Redesigning a nanobody against an HPr protein

The target is an HPr family phosphocarrier protein from Oceanidesulfovibrio.

Target sequence: MAERKDTMENAENGDVLTARTEVRVMNEQGLHARPAAKLAQEAQKYGCEVYLVAGDERVDAKSVVDILTLAAAHGTDLVLETQGEGASEAADRLALFFRNRFEDTV

Starting nanobody, numbered sequentially along the chain: EVQLVESGGGLVQAGGSLRLFCAASGFTSDYAYEAWLRQAPGKRREWVALIRGDGSTEYADSVKDRFTISRDNAKNTVSLQMNSLKPEDTAIYFCARFSWYGPGLWGQGTQVTVSS

Predicted starting complex, target first:
């Protein structure tokens, strides 16, 4: 059974709702164009800002090309960061997307 | 093994133009997007233009109406026409080919320097 890395951290700074959760790239071929497109499409459904963070790199998760610049391989740990109204729900739903390998079919 | 090689970079005066080319050494049939990205000193690499398999294009706001991405399928090349260049366009420019089902390909980059 694959271990789920579903750590949620909700931080409210008074002026901005922010959520951060750890996610892992489970796709065998990494975060390539198909999963990146699916992630961006799902992220675009939320009005809040959505980012993926890999070390010092922080990219807009609503942009397929930005996601692809991370070149995240299988097993890479990332932080999913959301800001604004609905940030916590967006983080939860998008983290589930990572666990389901972006609904890949074998 | 397929490789991407950029060319056409150089030094140009502000207001000038350059055309970059990206040639692939082999054929791949599963690419989703081809793109040009740039990296200025001390900044992260960012995309500037992309072209999809259906020929549709998209541009970053900072280059919209000044840059044009094109693909020549017969020559297996992608180009970037850069007009009205500004000093802030100074960067190493990379081409990339993103695959639907596997890792993408990246070129080694070509330097573009725009002097005022």
């Amino acid at each position: 059974m694959a271990e789920r890395k579903d750590t949620m951290e909700n931080a409210e700074n008074g002026d901005v709702l922010t959520a951060r959760t750890e996610v892992r790239v489970m796709n065998e071929q990494g975060l390539h164009a198909r999963p990146a497109a699916k992630l961006a499409q799902e992220a675009q459904k939320y009005g809040c800002e959505v980012y993926l963070v890999a070390g010092d790199e922080r990219v807009d998760a609503k942009s397929v090309v930005d996601i692809l610049t991370l070149a995240a391989a299988h097993g890479t740990d990332l932080v999913l960061e959301t800001q604004g109204e609905g940030a916590s729900e967006a983080a939860d739903r998008l983290a589930l997307f990572f666990r389901n390998r972006f609904e890949d079919t074998v | 093994e397929v490789q991407l090689v950029e060319s056409g970079g150089g030094l140009v005066q502000a207001g000038g133009s350059l055309r970059l080319f990206c040639a692939a050494s082999g054929f791949t049939s599963d690419y989703a997007y081809e793109a040009w990205l740039r990296q200025a000193p001390g900044k992260r690499r960012e995309w500037v233009a992309l072209i999809r398999g259906d020929g549709s294009t998209e541009y970053a706001d900072s280059v919209k109406d000044r840059f044009t991405i094109s693909r020549d399928n017969a020559k297996n090349t992608v180009s970037l026409q850069m007009n009205s260049l500004k000093p802030e366009d100074t960067a190493i420019y990379f081409c990339a080919r993103f695959s639907w089902y596997g890792p993408g390909l990246w070129g080694q980059g070509t330097q573009v320097t725009v002097s005022s």

All structures and binding outcomes here are computed predictions, not experimental measurements.

Trial 1. E34Q, R52Y and G102S together make a poorer predicted binder than the starting design. The nanobody's Glu34 (CDR1) and Arg52 (CDR2) have no consistent target contact, and Gly102 (CDR3) only grazes the target's Gln29 and His32. The variant cannot be placed reliably on the target, so contacts offer no explanation. The starting design remains the incumbent.

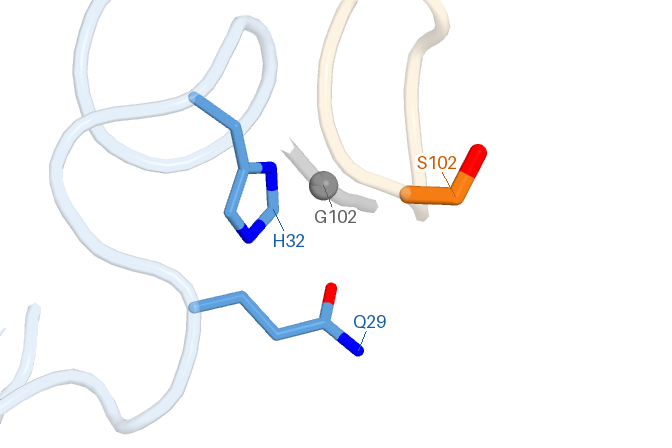
G102S near the target's Gln29 and His32, with the old side chain gray, the new one orange and target residues blue. Throughout, dashed lines are the polar contacts of just the one model drawn; only those that persist from model to model count as bonds in the text.

Trial 2. With L50D, F98H and S99F, predicted binding is much weaker. In the incumbent, Leu50 (CDR2) and Phe98 (CDR3) rest against the target's helical residues Val65 and Leu68, respectively, while Ser99 makes a backbone hydrogen bond with target Ala33. The variant has no dependable modelled position. Putting charged and polar groups against a hydrophobic surface is a plausible cause, though the substitutions cannot be separated.

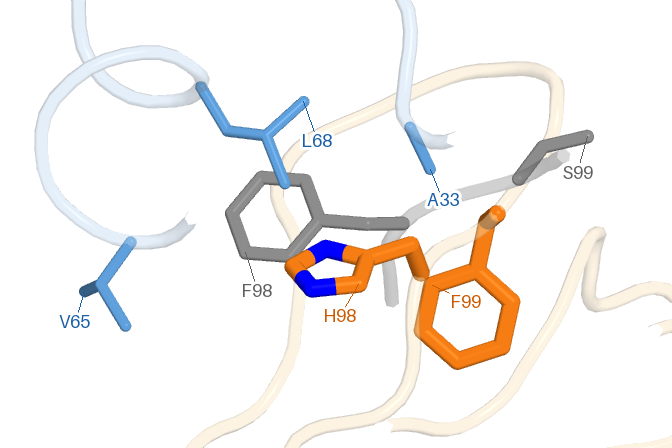
S99F and F98H with the target's Ala33, Val65 and Leu68.

Trial 3. Y101D and G102Y, both in CDR3, are predicted to strengthen binding. Where Tyr101 lies against the target's Arg34, Asp101 forms a salt bridge with it. Tyr102 only brushes target His32. Pairing a negative charge with the arginine is the likelier source of the gain, although neither change is tested alone. This variant becomes the incumbent.

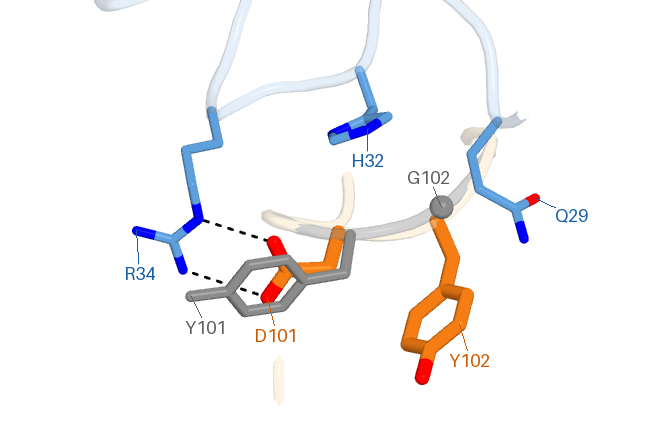
Y101D and G102Y beside the target's Gln29, His32 and Arg34.

Trial 4. After F98P and D101N, predicted affinity is far lower. Proline removes the aromatic ring that meets target Leu68 and constrains the CDR3 backbone, while asparagine lacks the charge needed for a salt bridge with target Arg34. Either could be costly, but the modelled complex is too uncertain to say. Both are dropped.

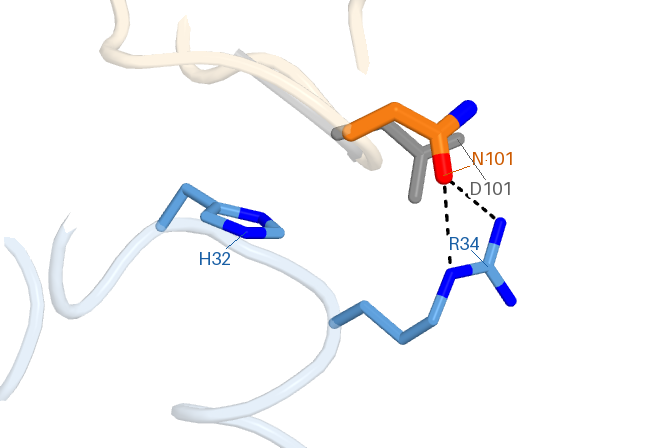
D101N with the target's His32 and Arg34.

Trial 5. S99F on its own is predicted to bind more tightly. Phe99 makes the same backbone hydrogen bond with target Ala33 as serine does, so the contacts do not explain the gain. The ring may help shape CDR3. The result also suggests that trial 2's loss involves its other substitutions. Phe99 joins the incumbent.

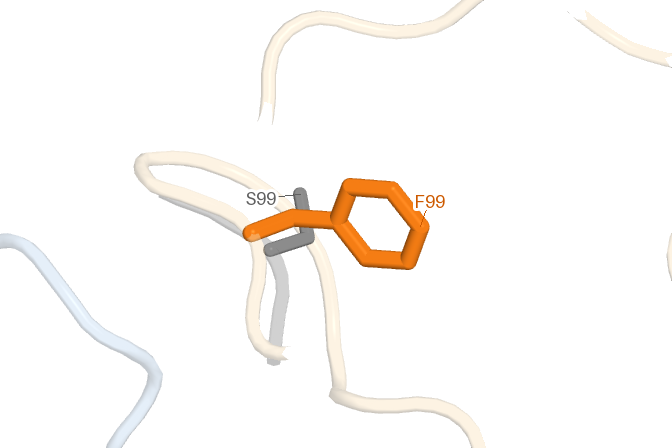
S99F, with no target residue close enough to be drawn.

Trial 6. The pair A32D and Y102R gives a much poorer predicted binder. Old and new residues alike make only glancing contact, nanobody position 32 (CDR1) with target Ala33 and position 102 with target Gln29 and His32. However, Asp101 loses its salt bridge to target Arg34. An arginine next door might compete for the aspartate or repel Arg34, but Asp32 could also contribute. The incumbent stands.

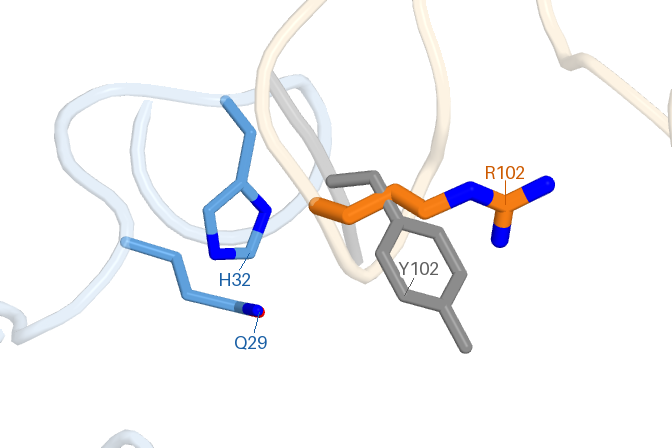
Y102R near the target's Gln29 and His32.

Trial 7. F99G is predicted to weaken binding. The backbone hydrogen bond with target Ala33 survives, so again the contacts are no guide. Since phenylalanine outperforms both serine and glycine here, its bulk may steady the loop, whereas glycine would leave it more flexible. Phe99 stays.

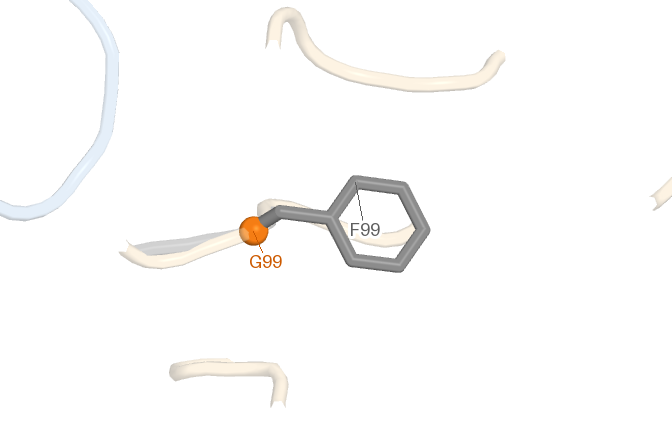
F99G, with no target residue near enough to appear.

Trial 8. Y33I leaves predicted affinity about the same. The nanobody's Tyr33, in CDR1, sits against target Val64 and Leu68, which isoleucine only skims. Meanwhile, Asp101 comes into closer contact with target Arg34. That may compensate, or a smaller hydrophobic side chain may be adequate here. The incumbent keeps its tyrosine.

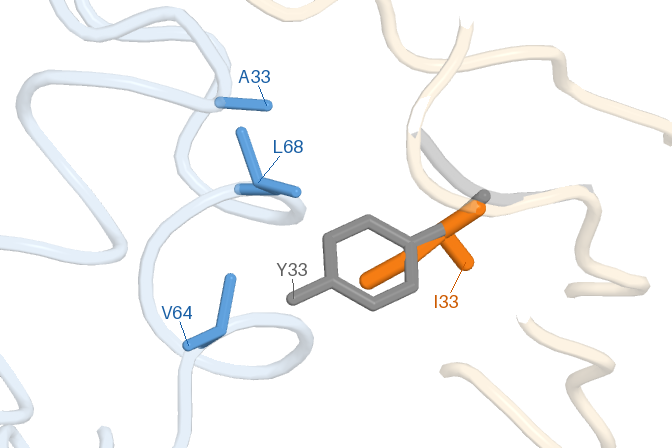
Y33I facing the target's Ala33, Val64 and Leu68.

Trial 9. Combining A32D with Y33N makes predicted binding far weaker. Neither new residue holds a contact with the target, so CDR1 gives up Val64, Leu68 and its light touch on Ala33. The nanobody's Trp100 gains contact with target Ala37, evidently too little to compensate. Polar side chains probably suit this hydrophobic patch poorly, though A32D also appears in trial 6 and the blame remains shared. Neither is kept.

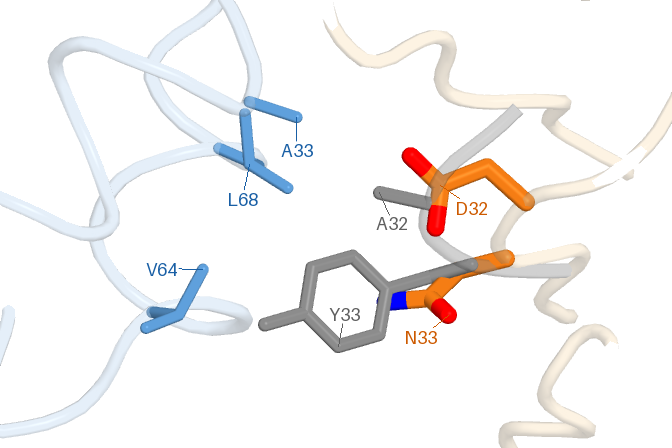
Y33N and A32D with the target's Ala33, Val64 and Leu68.

Trial 10. The W100Y variant is predicted to bind more weakly. Trp100, in CDR3, lies across target Ala33 and Arg34 and hydrogen-bonds through its backbone to His32 and Arg34. Tyrosine preserves those bonds and the packing against Arg34, but loses Ala33. Tryptophan's larger ring system seems to cover this helix better, and it stays.

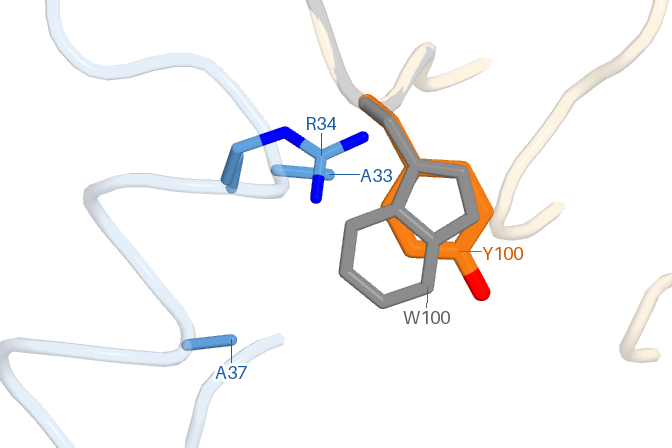
W100Y against the target's Ala33, Arg34 and Ala37.

Trial 11. With A32V, Y102S and P103H, predicted binding is essentially unchanged. Val32 fits more closely against target Ala33, and Ser102 settles against target Gln29. In CDR3, His103 exchanges proline's packing against Gln29 for a backbone hydrogen bond to it, and Trp100 reaches target Ala37. These added contacts bring no net benefit, and the incumbent is retained.

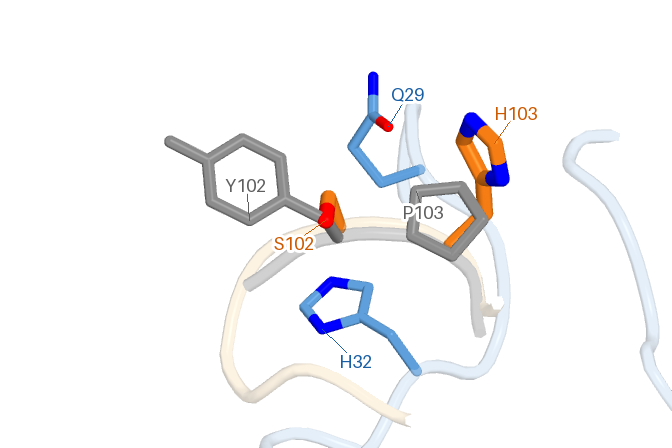
P103H and Y102S beside the target's Gln29 and His32.

Trial 12. L50Y, Y102S and P103H yield a better predicted binder. Tyr50 takes over leucine's contact with target Val65, Ser102 stays at the fringe, and His103 hydrogen-bonds to target Gln29 through both backbone and side chain. The nanobody's Tyr33 also gains contact with target Ala33. Comparison with trial 11 points toward Tyr50, perhaps as a broader cover for Val65, but that variant also carries A32V, so the credit is uncertain. All three enter the incumbent.

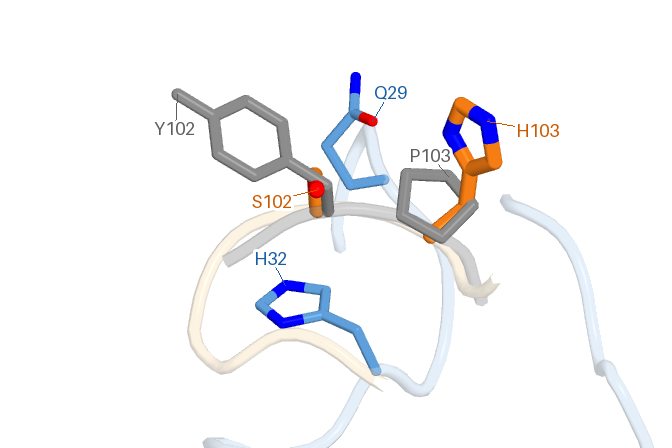
P103H and Y102S with the target's Gln29 and His32.

Trial 13. Y50L, D101Y and S102G, which restore starting residues, lower predicted affinity sharply. They remove the aromatic ring at target Val65 and the charge that pairs with target Arg34, and put a flexible glycine into CDR3. No trustworthy binding position emerges, suggesting that Phe99 and His103 are not enough without the other changes. The incumbent holds.

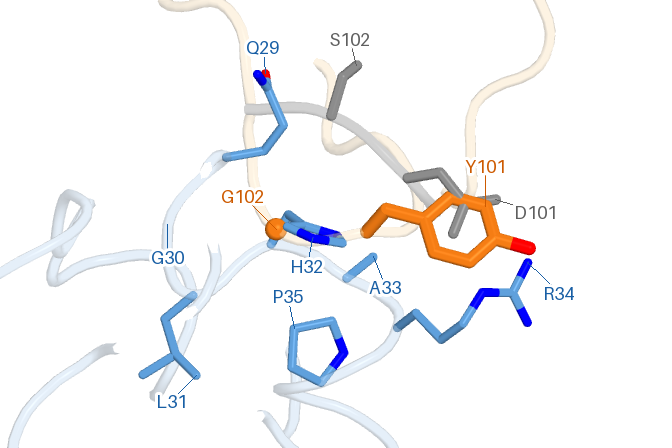
D101Y and S102G, laid onto the earlier design's pose, with the target's stretch from Gln29 to Pro35, including Arg34.

Trial 14. Y33L with F99E is predicted to bind much more weakly. The nanobody's Tyr33 spans target Ala33, Val64, Val65 and Leu68, whereas leucine just reaches Leu68. Framework Trp47 loses its packing against target Asp66, although Asp101 draws closer to Arg34. Glu99 keeps the backbone bond to Ala33. Given the neutral Y33I result, losing Phe99 may matter alongside the thinner hydrophobic cover. Both substitutions are discarded.

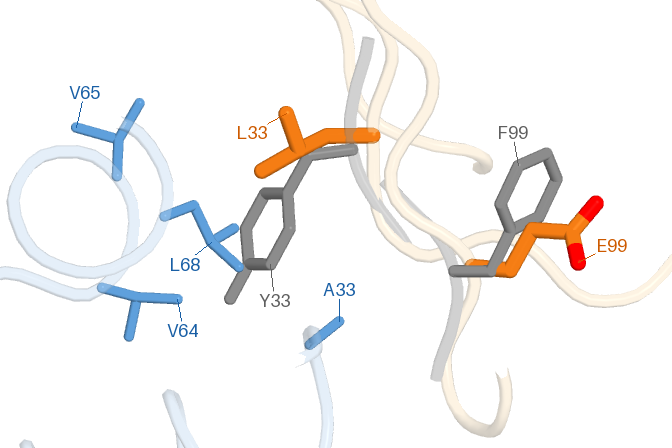
Y33L and F99E with the target's Ala33, Val64, Val65 and Leu68.

Trial 15. Predicted binding is far weaker with W100F, D101E and S102D. Phe100 retains its backbone hydrogen bonds but no longer lies against target Ala33 or Arg34. Glu101 keeps the salt bridge and adds packing with Arg34, while Asp102 remains peripheral. The nanobody's Tyr33 and Trp47 also lose packing against target Ala33 and Asp66, respectively. The smaller ring at 100 is a likely contributor, echoing trial 10, and the salt bridge does not rescue it. The incumbent is unchanged.

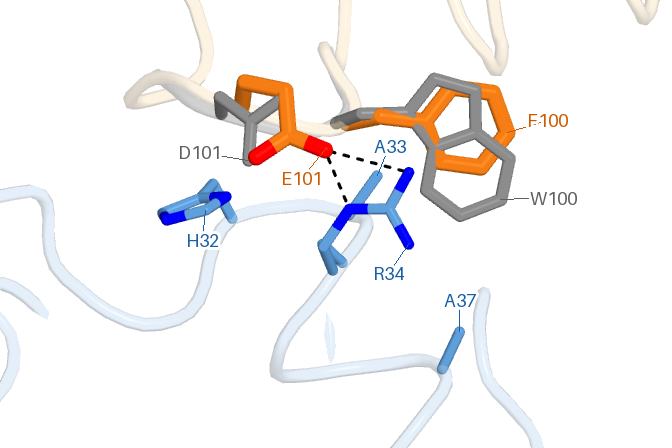
W100F and D101E with the target's His32, Ala33, Arg34 and Ala37.

Trial 16. D101Y plus S102T gives a poorer predicted binder. Thr102 gains a hydrogen bond and close contact with target Gln29, but Tyr101 merely leans on target Arg34 where aspartate forms a salt bridge. Read alongside trial 3, this suggests that the charge pair is worth more than the extra contact with Gln29. Neither change is adopted.

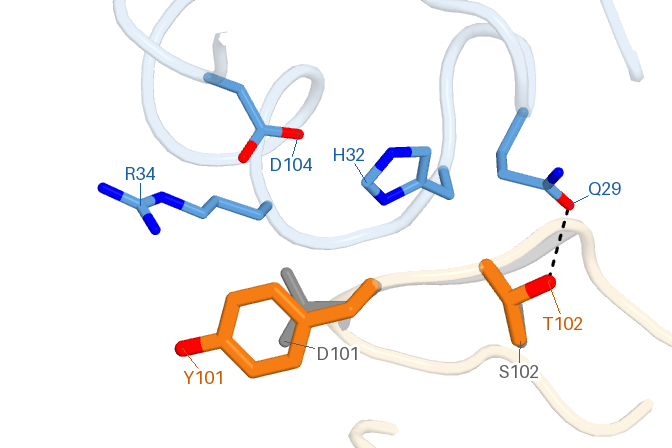
D101Y and S102T among the target's Gln29, His32, Arg34 and Asp104.

The best design overall comes from trial 12 and differs from the start by L50Y, S99F, Y101D, G102S and P103H. Its predicted binding is far stronger than the starting design's, and its interface is modelled with confidence.

Final sequence: EVQLVESGGGLVQAGGSLRLFCAASGFTSDYAYEAWLRQAPGKRREWVAYIRGDGSTEYADSVKDRFTISRDNAKNTVSLQMNSLKPEDTAIYFCARFFWDSHGLWGQGTQVTVSS

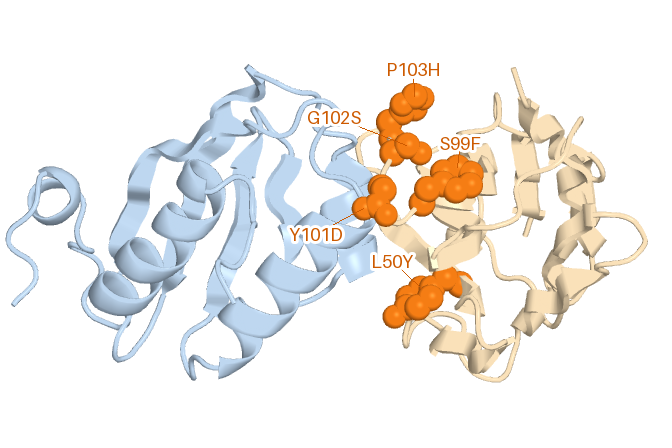
The whole final complex, with the target pale blue, the nanobody pale orange and side chains that differ from the start as orange spheres.

The predictions favor a binder that covers the target's hydrophobic helical surface with large, mostly aromatic side chains. The nanobody's Tyr33, Trp47, Tyr50 and Phe98 cover Val64, Val65 and Leu68, with isoleucine tolerated at 33. Framework Leu37 and Trp106 meet target Thr69, and framework Arg44 hydrogen-bonds to the backbone of target Arg58, though these positions are never varied.

Around the target's His32, Ala33 and Arg34, the predictions favor CDR3 backbone hydrogen bonds supported by phenylalanine at 99, tryptophan at 100 and aspartate at 101 to pair with the arginine. Ser102 and His103 fit beside target Gln29, without showing a benefit of their own.

The changes to avoid are a smaller ring at 100, glycine at 99 and, on the evidence of combined substitutions, losing the negative charge at 101, putting a charge at 32, 99 or 102, or placing polar residues against the hydrophobic patch.